# Changes to an antibody Fv against the UvrC GIY-YIG domain

Target, the GIY-YIG domain of UvrABC system protein C from Deinococcus geothermalis: ASPGVYIFRRGGTPIYIGKAVNLRSRVAQHFKAGGKSGKFTALADSLDFITTRNEVEALILEANLIKQHRPHYNV

Starting antibody Fv: VH: QVQLVQSGAEVKKPGASVKVSCKASGYTFTSYRLNWMRQAPGQGLEWMGWIIPFFDVAKYADKFQGRVTFTLDTSISTAYMELSRLRSDDTAVYYCAREPKFSTRVVDYWGQGTLVTVSS VL: DVVMTQSPLSLPVTLGQPASISCRSSQSLQDSDGDSYLHWYLQKPGQSPQLLIYKVSNRFSGVPDRFSGSGSGTDFTLKISRVEAEDVGVYYCMQNLRAPITFGQGTKLEIK

Here is the predicted structure of the unmutated complex.
């Protein structure tokens, strides 16, 4: 497993930030899904990631990044 | 030290497919995005899309959607671009090029190019 | 799509003289953090493109200091303070702020 945080960006600006216990599986789900996921995967110009040691670090990092960037597609 | 080494030139007939390889060395393959570009003879550069090896996800330029597929073999640090239903206007030099993630995001190192000639 | 327009398209220069190439984008290349995603490449005859300048003004590793870049928003310039024989080739500006990545038409620099 590759726990961590992933960041979809449009024009350099984060538009969705998420966390996962398995980054590859989670991101693949977004590319298959419709609705909100279909919107931000289609709009994104890039996709970045940060691996963490475990889920807890991923949760904390995700929370901090969402608070910092307030991405459009995060609630 | 960073190198992207591509497969050799190919001659194809219309309707066929071509698969170009791009072997990376000198860096961690899964840490960088790869772009595919092409350049028709005497023309400028055209972006075909990117693949992110870590996620094995790709984005294709609209022009190539449905005809191009990017794949990977991470065990040998190699990316592949397959273009199907070839036409004469697909004759071009095809390039792979790497791109760091985050704010450094810039296409920095290019492969040597692969000439694909499509002729009747 | 972001359209990139270069001028001039042909640039004959005497060795040792300065050269200047302009690039204009159809929309701003600046992101919300203030970075502009405008880059310059040189394609020497028979070679693949090589990065010269990234994010407007940053010289890539190994690029001589006679190359400099400037600009903001939609207007950008590459300058060569004293042209050398090895500078011959086609210069491209490129943006990667928005997909698709787009390039200028190229400026062919020649020694006259």
């Amino acid at each position: 497993a590759s726990p961590g945080v992933y960041i979809f960006r449009r024009g350099g600006t984060p538009i969705y930030i998420g966390k996962a216990v398995n980054l590859r599986s989670r991101v693949a789900q977004h590319f298959k899904a419709g609705g909100k996921s279909g919107k931000f995967t289609a709009l994104a110009d890039s996709l970045d990631f940060i691996t963490t040691r475990n889920e807890v670090e991923a949760l904390i990092l995700e929370a901090n990044l969402i608070k910092q960037h307030r991405p459009h597609y995060n609630v | 030290q960073v190198q992207l080494v591509q497969s050799g030139a190919e001659v194809k007939k219309p309707g066929a497919s071509v698969k170009v390889s791009c072997k990376a060395s000198g860096y961690t393959f899964t840490s960088y995005r790869l772009n595919w570009m092409r350049q028709a003879p005497g023309q400028g550069l055209e972006w075909m899309g990117w693949i992110i090896p870590f996620f094995d996800v790709a984005k294709y330029a609209d022009k190539f959607q449905g005809r191009v597929t990017f794949t990977l073999d991470t065990s040998i640090s190699t990316a592949y671009m397959e273009l199907s239903r070839l036409r004469s206007d697909d004759t071009a030099v095809y390039y792979c090029a790497r791109e760091p993630k985050f704010s450094t995001r810039v296409v920095d190192y290019w492969g040597q190019g692969t000439l694909v000639t499509v002729s009747s | 799509d972001v359209v990139m327009t270069q001028s001039p398209l042909s640039l004959p220069v005497t060795l040792g003289q300065p050269a200047s190439i302009s690039c204009r984008s159809s929309q701003s290349l600046q992101d919300s953090d203030g970075d502009s995603y405008l880059h310059w490449y040189l394609q020497k005859p028979g070679q693949s493109p090589q990065l010269l300048i990234y994010k407007v003004s940053n010289r890539f590793s190994g690029v001589p200091d006679r190359f400099s870049g400037s600009g903001s928003g939609t207007d950008f310039t590459l300058k060569i303070s004293r042209v050398e024989a090895e500078d011959v080739g086609v210069y491209y500006c490129m943006q990667n702020l928005r997909a698709p990545i787009t390039f200028g038409q190229g400026t062919k620099l020649e020694i006259k």

The site centred on a target strand running from Asp45 to Thr51. On one side, Leu47 and Phe49 joined the helix residues Leu23, Arg24, Val27 and Phe31 in a largely hydrophobic patch facing CDR-H2. CDR-H3 lay along Asp48 to Ile50, and the light chain met Asp45 and the turn from Arg10 to Thr13.

Binder residues carry H: or L: for the heavy or light chain, target residues have no prefix, and numbering is sequential along each chain. All structures and reported effects came from computational prediction, not measurement.

## Candidate 1: H:I52T

The predicted binding verdict for H:I52T was a loss. H:Ile52 in CDR-H2 had rested against Leu47, whereas threonine made no lasting contact with the target. The smaller, more polar side chain was probably a poor partner for leucine, and the starting design remained the running best.

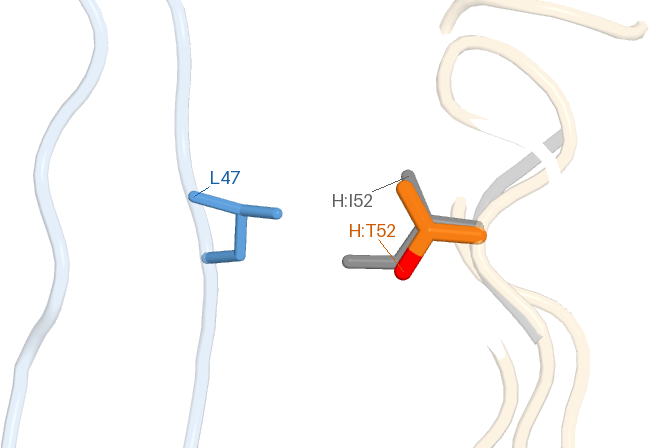
H:I52T beside Leu47, with the old side chain in gray, the new one in orange and the target in blue. Only one of the repeated predictions is pictured each time, with dashes for its possible hydrogen bonds; a bond that most other predictions lack is treated as absent in the text.

## Candidate 2: H:F102L

The binder carrying H:F102L underperformed the running best in predicted binding. H:Phe102 in CDR-H3 had covered Asp48, Phe49 and Ile50 while its backbone hydrogen-bonded to Asp48. Leucine kept only the packing against Asp48, which suggested a looser hold on the strand. The change was dropped.

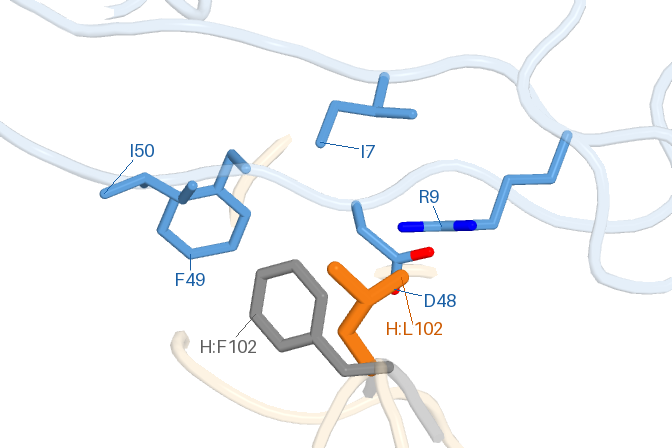
H:F102L with Ile7, Arg9, Asp48, Phe49 and Ile50 of the target.

## Candidate 3: L:A99I

L:A99I within CDR-L3 favored modelled binding. Isoleucine kept alanine's backbone hydrogen bond to Asp45 and also packed against that residue, so the added bulk may have filled spare room. Elsewhere, L:Arg98 settled against Gly11 and Asp45, H:Lys59 gained a hydrogen bond to the Thr41 backbone, and L:Ser32 lost its bond to Thr13. This candidate became the running best.

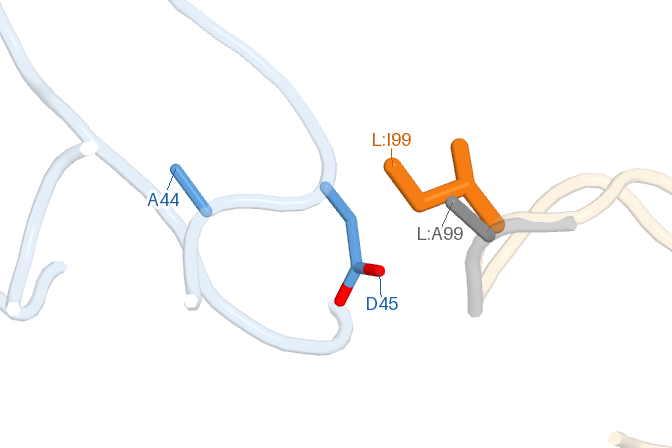
L:A99I next to the target's Ala44 and Asp45.

## Candidate 4: H:V57I

With H:V57I, predicted binding improved. Valine and isoleucine both leaned on Phe31 from CDR-H2, so the contacts alone did not explain the gain. The extra carbon may have given a closer fit against the ring. The change was carried forward with L:A99I.

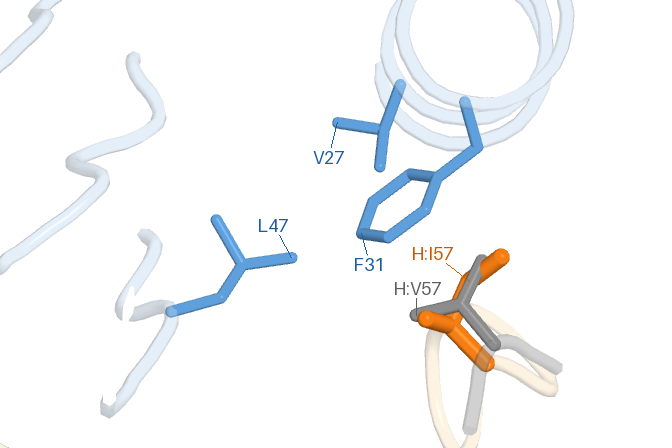
H:V57I with target residues Val27, Phe31 and Leu47.

## Candidate 5: H:R105W

The candidate bearing H:R105W roughly matched the running best in computed binding. H:Arg105 in CDR-H3 had hydrogen-bonded to Ser46, while tryptophan only grazed Arg9, Ser46 and Asp48. That bond apparently mattered little, or the light contacts made up for it. Arginine stayed.

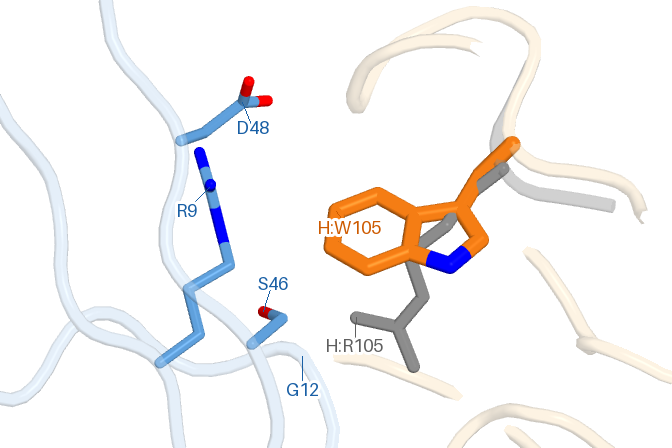
H:R105W among the target's Arg9, Gly12, Ser46 and Asp48.

## Candidate 6: H:K101P

H:K101P within CDR-H3 had an essentially neutral influence on predicted binding. Lysine had lain against Phe49 and hydrogen-bonded to its backbone; proline merely brushed Asp48. The H:Arg105 bond to Ser46 and the packing of L:Arg98 against Asp45 also went.

New hydrogen bonds may have offset these losses, as H:Arg33 reached the Leu47 backbone and L:Asp31 reached Thr13 and the Gly12 backbone. The change was not kept.

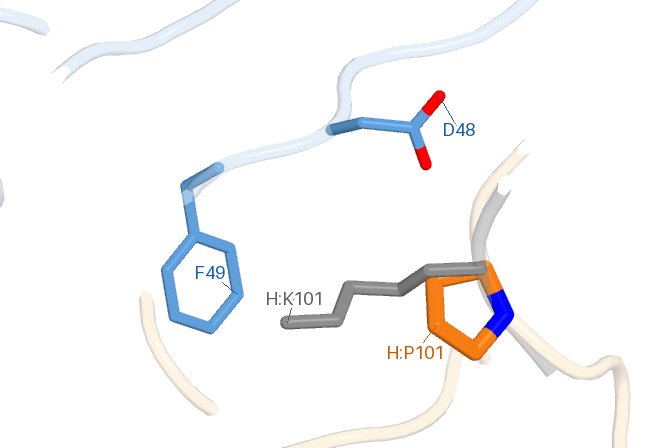
H:K101P beside Asp48 and Phe49 of the target.

## Candidate 7: H:F55Y

Predicted binding worsened sharply with H:F55Y. H:Phe55 in CDR-H2 had nestled among Leu23, Arg24, Val27, Leu47 and Phe49. The tyrosine variant could not be placed reliably on the target, so its contacts were unknown. A plausible reading was that this greasy pocket lacked the space or a polar partner for a hydroxyl. Phenylalanine was retained.

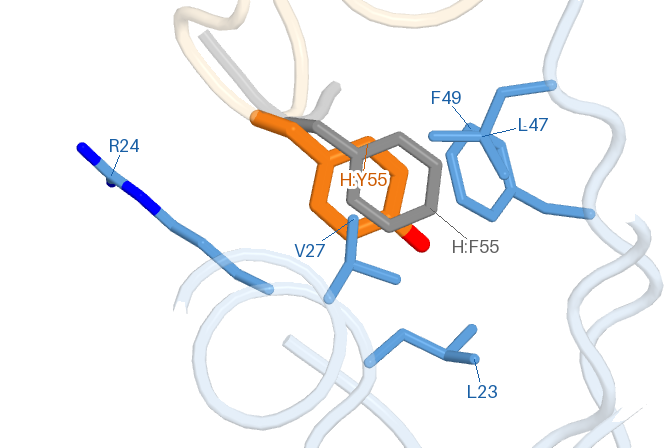
H:F55Y with the target's Leu23, Arg24, Val27, Leu47 and Phe49.

## Candidate 8: L:R98Q

The binder carrying L:R98Q fell far below the running best in modelled binding. L:Arg98 in CDR-L3 had formed a salt bridge with Asp45 and lain against both Asp45 and Arg10, despite sharing the latter's charge. Glutamine only skimmed Gly11 and Asp45, and neighbouring L:Ile99 lost its backbone bond to Asp45. The salt bridge seemed to outweigh any repulsion from Arg10, and arginine stayed.

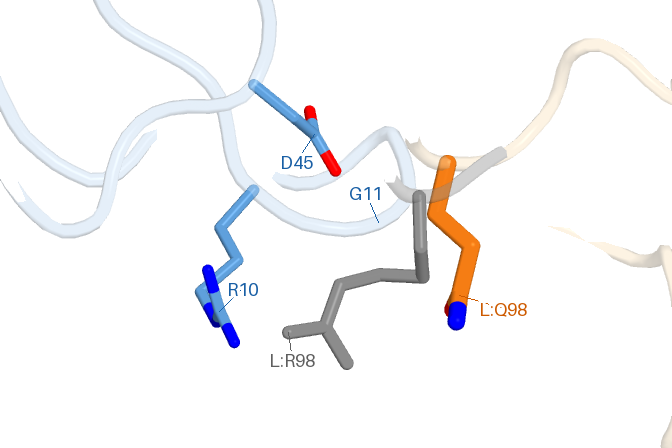
L:R98Q near target residues Arg10, Gly11 and Asp45.

## Candidate 9: H:I52V, H:K101L and H:F102L

Together, H:I52V, H:K101L and H:F102L favored predicted binding. H:Val52 scarcely reached Leu47, against which isoleucine had packed. H:Leu101 still lay against Phe49, without lysine's hydrogen bond. H:Leu102 gave up the ring's contacts with Ile7 and Phe49 but held Asp48 and Ile50, this time keeping its backbone bond to Asp48.

Nearby, H:Arg33 gained a salt bridge with Asp48 and a hydrogen bond to the Leu47 backbone, and H:Trp50 closed onto Asp45. Smaller side chains may have let these neighbours approach the strand. H:F102L alone had hurt an earlier design, and no single change could be credited here. All three entered the running best.

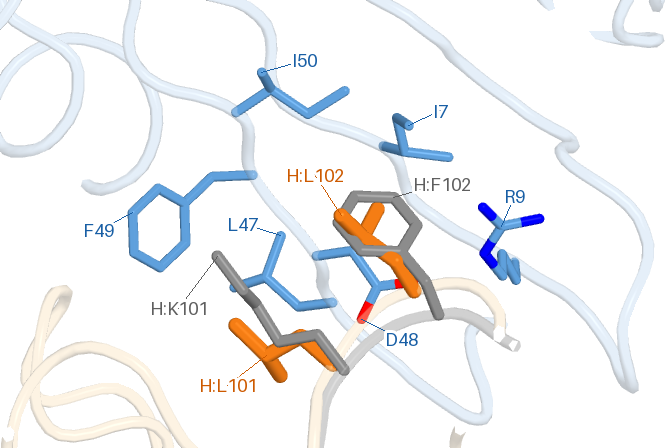
H:F102L and H:K101L with the target's Ile7, Arg9 and Leu47 to Ile50.

## Candidate 10: H:S31N, H:L102V and L:R98K

The computed binding verdict for H:S31N, H:L102V and L:R98K was a large loss. H:Asn31 in CDR-H1, like the serine before it, hardly met Phe49. H:Val102 lost the Ile50 contact and the backbone bond to Asp48, only brushing Asp48 and Phe49. L:Lys98 lay against Gly11 with no salt bridge to Asp45.

H:Arg105 also lost its bond to the Gly11 backbone and came near the like-charged Arg9, while L:Ser32 lost a bond to Thr13 that the running best had regained. Loosening the hold on both aspartates could have explained the drop. None of the changes was kept.

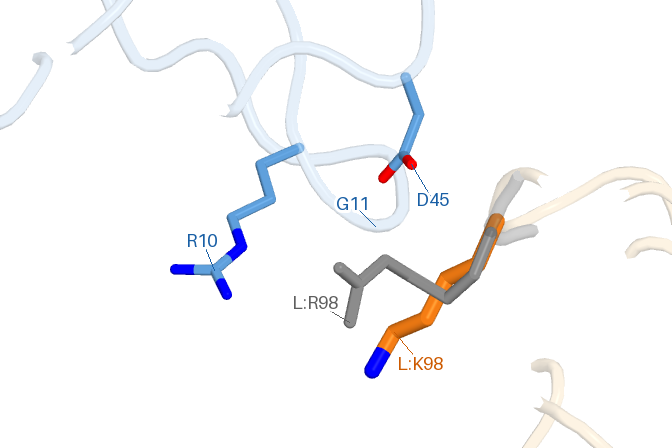
L:R98K with Arg10, Gly11 and Asp45 of the target.

## Candidate 11: H:F54R, H:L101G and H:R105Q

The candidate with H:F54R, H:L101G and H:R105Q greatly underperformed the running best in predicted binding, and it sat differently on the target. H:Phe54 in CDR-H2 had covered Leu23, Arg24 and Phe49; arginine instead met Asp45 and hydrogen-bonded to the Ala44 backbone. H:Gly101 traded Phe49 for faint contact with Gly38 and Ala42, and H:Gln105 traded the Gly11 bond for a brush with Ala33 and Gly34. Stripping hydrophobic partners from Phe49 may have undone the original arrangement. The set was discarded.

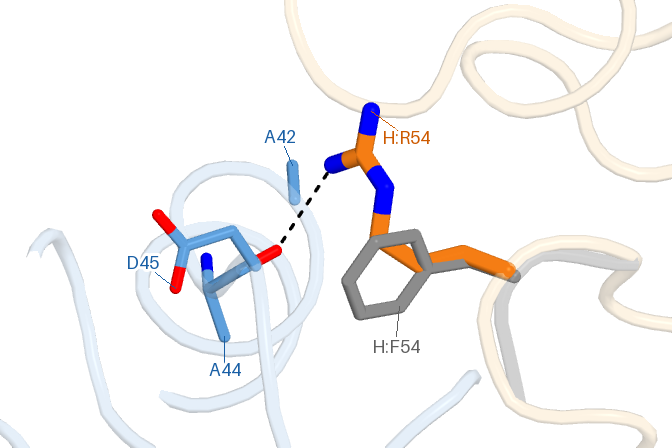
H:F54R near the target's Ala42, Ala44 and Asp45, with the old binder laid onto the new pose.

## Candidate 12: L:R98K

On its own, L:R98K disfavored modelled binding. Lysine touched Gly11 and Asp45 but lost the salt bridge and the Arg10 contact, and H:Arg105 and L:Ser32 were disturbed as in candidate 10. Positive charge alone appeared insufficient, perhaps because bridging to Asp45 needed arginine's reach and broad guanidinium group. The running best stood.

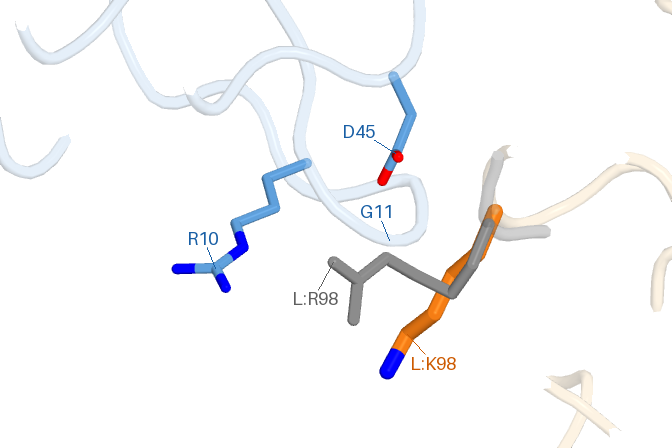
L:R98K beside the target's Arg10, Gly11 and Asp45.

## Candidate 13: H:W50Y, H:L101F and L:D31L

With H:W50Y, H:L101F and L:D31L, predicted binding worsened greatly. H:Tyr50 in CDR-H2 kept the bond to the Asp45 backbone but lost tryptophan's packing against Asp45 and Ser46. H:Phe101 touched Asp48 as well as Phe49. L:Leu31 in CDR-L1 stayed against Gly12 but lacked aspartate's hydrogen bonds to Gly12 and Thr13.

Elsewhere, H:Lys59 released Thr41 and Ala42, H:Ile57 left Leu47, and H:Arg105 neared Arg9. New contacts from H:Phe54 to Thr51 and L:Leu97 to Gly12 did not compensate. The lost hydrogen bonds were a likely cost, though no change was isolated, and none was carried forward.

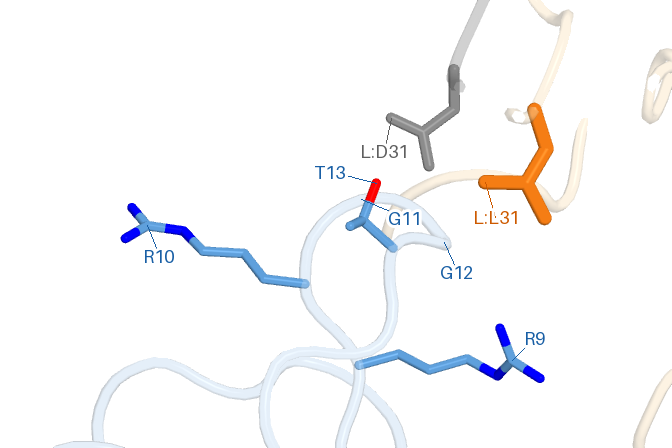
L:D31L alongside target residues Arg9 to Thr13.

## Candidate 14: H:F55P

The binder carrying H:F55P trailed far behind the running best in computed binding and was set aside. No trustworthy arrangement of the complex emerged. Proline probably could not fill the space among Leu23, Arg24, Val27, Leu47 and Phe49, and may have bent the loop. Together with the tyrosine result, this suggested a pocket closely matched to phenylalanine.

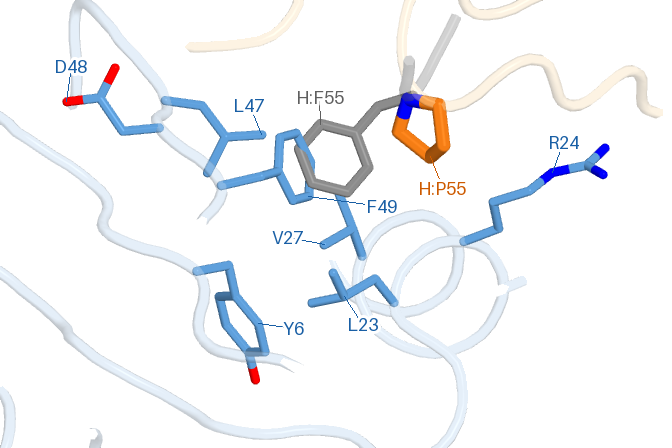
H:F55P with the target's Tyr6, Leu23, Arg24, Val27 and Leu47 to Phe49.

## Candidate 15: H:F54L

H:F54L within CDR-H2 disfavored predicted binding. Leucine preserved the Leu23 and Phe49 contacts and its backbone bond to Arg24, but neither it nor H:Phe55 packed against Arg24 any longer. A new bond from the H:Pro53 backbone to Arg24 did not make up the difference. The broad ring probably covered this patch better, and it was retained.

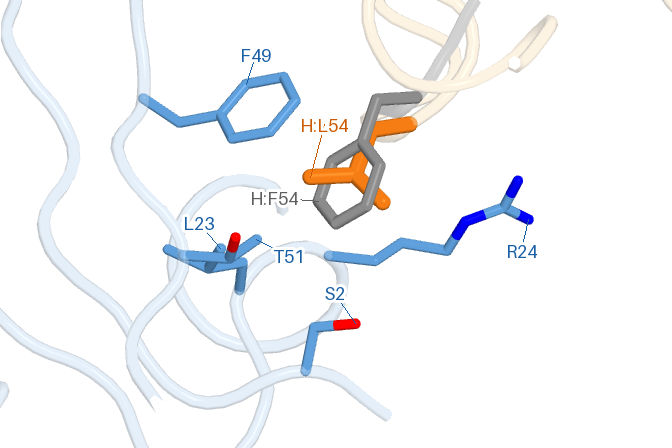
H:F54L among Ser2, Leu23, Arg24, Phe49 and Thr51 of the target.

## Candidate 16: L:R98Y

The modelled binding verdict for L:R98Y was a decline. Tyrosine rested only on Gly11, giving up Arg10 and Asp45, and the bonds from H:Arg105 to Gly11 and L:Ser32 to Thr13 disappeared. As with glutamine and lysine, the missing salt bridge was a likely cause. The change was dropped.

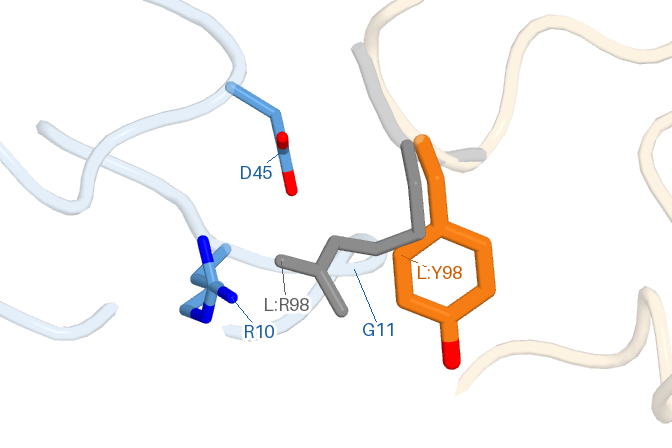
L:R98Y with target residues Arg10, Gly11 and Asp45.

## Candidate 17: H:I57M

The candidate bearing H:I57M underperformed the running best by a wide margin in predicted binding and was not kept. Isoleucine had spanned Phe31 and Leu47; methionine held Phe31 but exchanged Leu47 for Ala28. So modest a shift did not fully explain the large loss, although a flexible, unbranched chain may have fitted less snugly than valine or isoleucine.

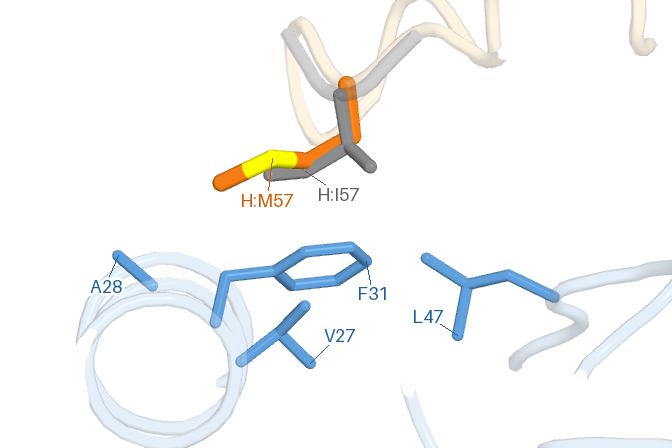
H:I57M beside the target's Val27, Ala28, Phe31 and Leu47.

## The final design

The overall best was candidate 9, carrying H:I52V, H:V57I, H:K101L, H:F102L and L:A99I. Its predicted binding was far better than that of the starting design, and its interface was modelled with confidence.

Final sequence: VH: QVQLVQSGAEVKKPGASVKVSCKASGYTFTSYRLNWMRQAPGQGLEWMGWIVPFFDIAKYADKFQGRVTFTLDTSISTAYMELSRLRSDDTAVYYCAREPLLSTRVVDYWGQGTLVTVSS VL: DVVMTQSPLSLPVTLGQPASISCRSSQSLQDSDGDSYLHWYLQKPGQSPQLLIYKVSNRFSGVPDRFSGSGSGTDFTLKISRVEAEDVGVYYCMQNLRIPITFGQGTKLEIK

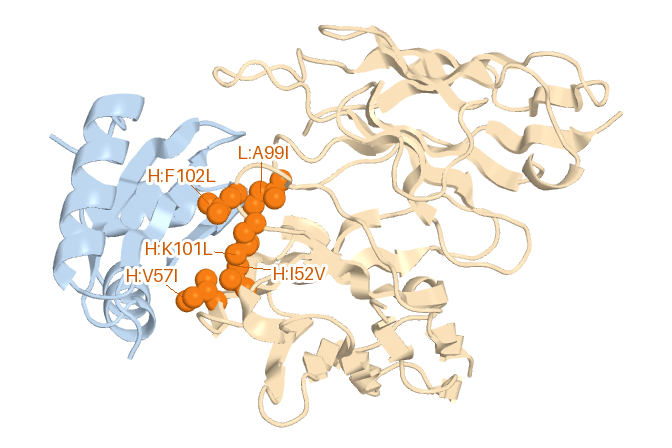
The whole final complex, with the target in pale blue, the binder in pale orange and side chains that differ from the start as orange spheres.

## What the target wanted from a binder

At the hydrophobic patch, the predictions favored phenylalanine at H:54 and H:55, over Leu23, Arg24 and Phe49, and a branched isoleucine at H:57 between Phe31 and Leu47. At Asp45, they favored a salt-bridging arginine at L:98, even beside Arg10, with isoleucine adding packing at L:99.

Along the strand, leucines at H:101 and H:102 and valine at H:52 were favored as a set, accompanied by a salt bridge from H:Arg33 to Asp48. The best model also held hydrogen bonds to the target backbone from H:Trp50, H:Lys59 and L:Asp31, though none of these positions was tested alone. H:101 and H:105 each tolerated a very different side chain.

The predictions argued most strongly against tyrosine or proline at H:55, methionine at H:57 and glutamine at L:98. They also disfavored lysine or tyrosine at L:98, leucine at H:54 and polar threonine at H:52. At the hydrophobic patch and the Asp45 bridge, matching the general chemistry appeared insufficient without the matching shape.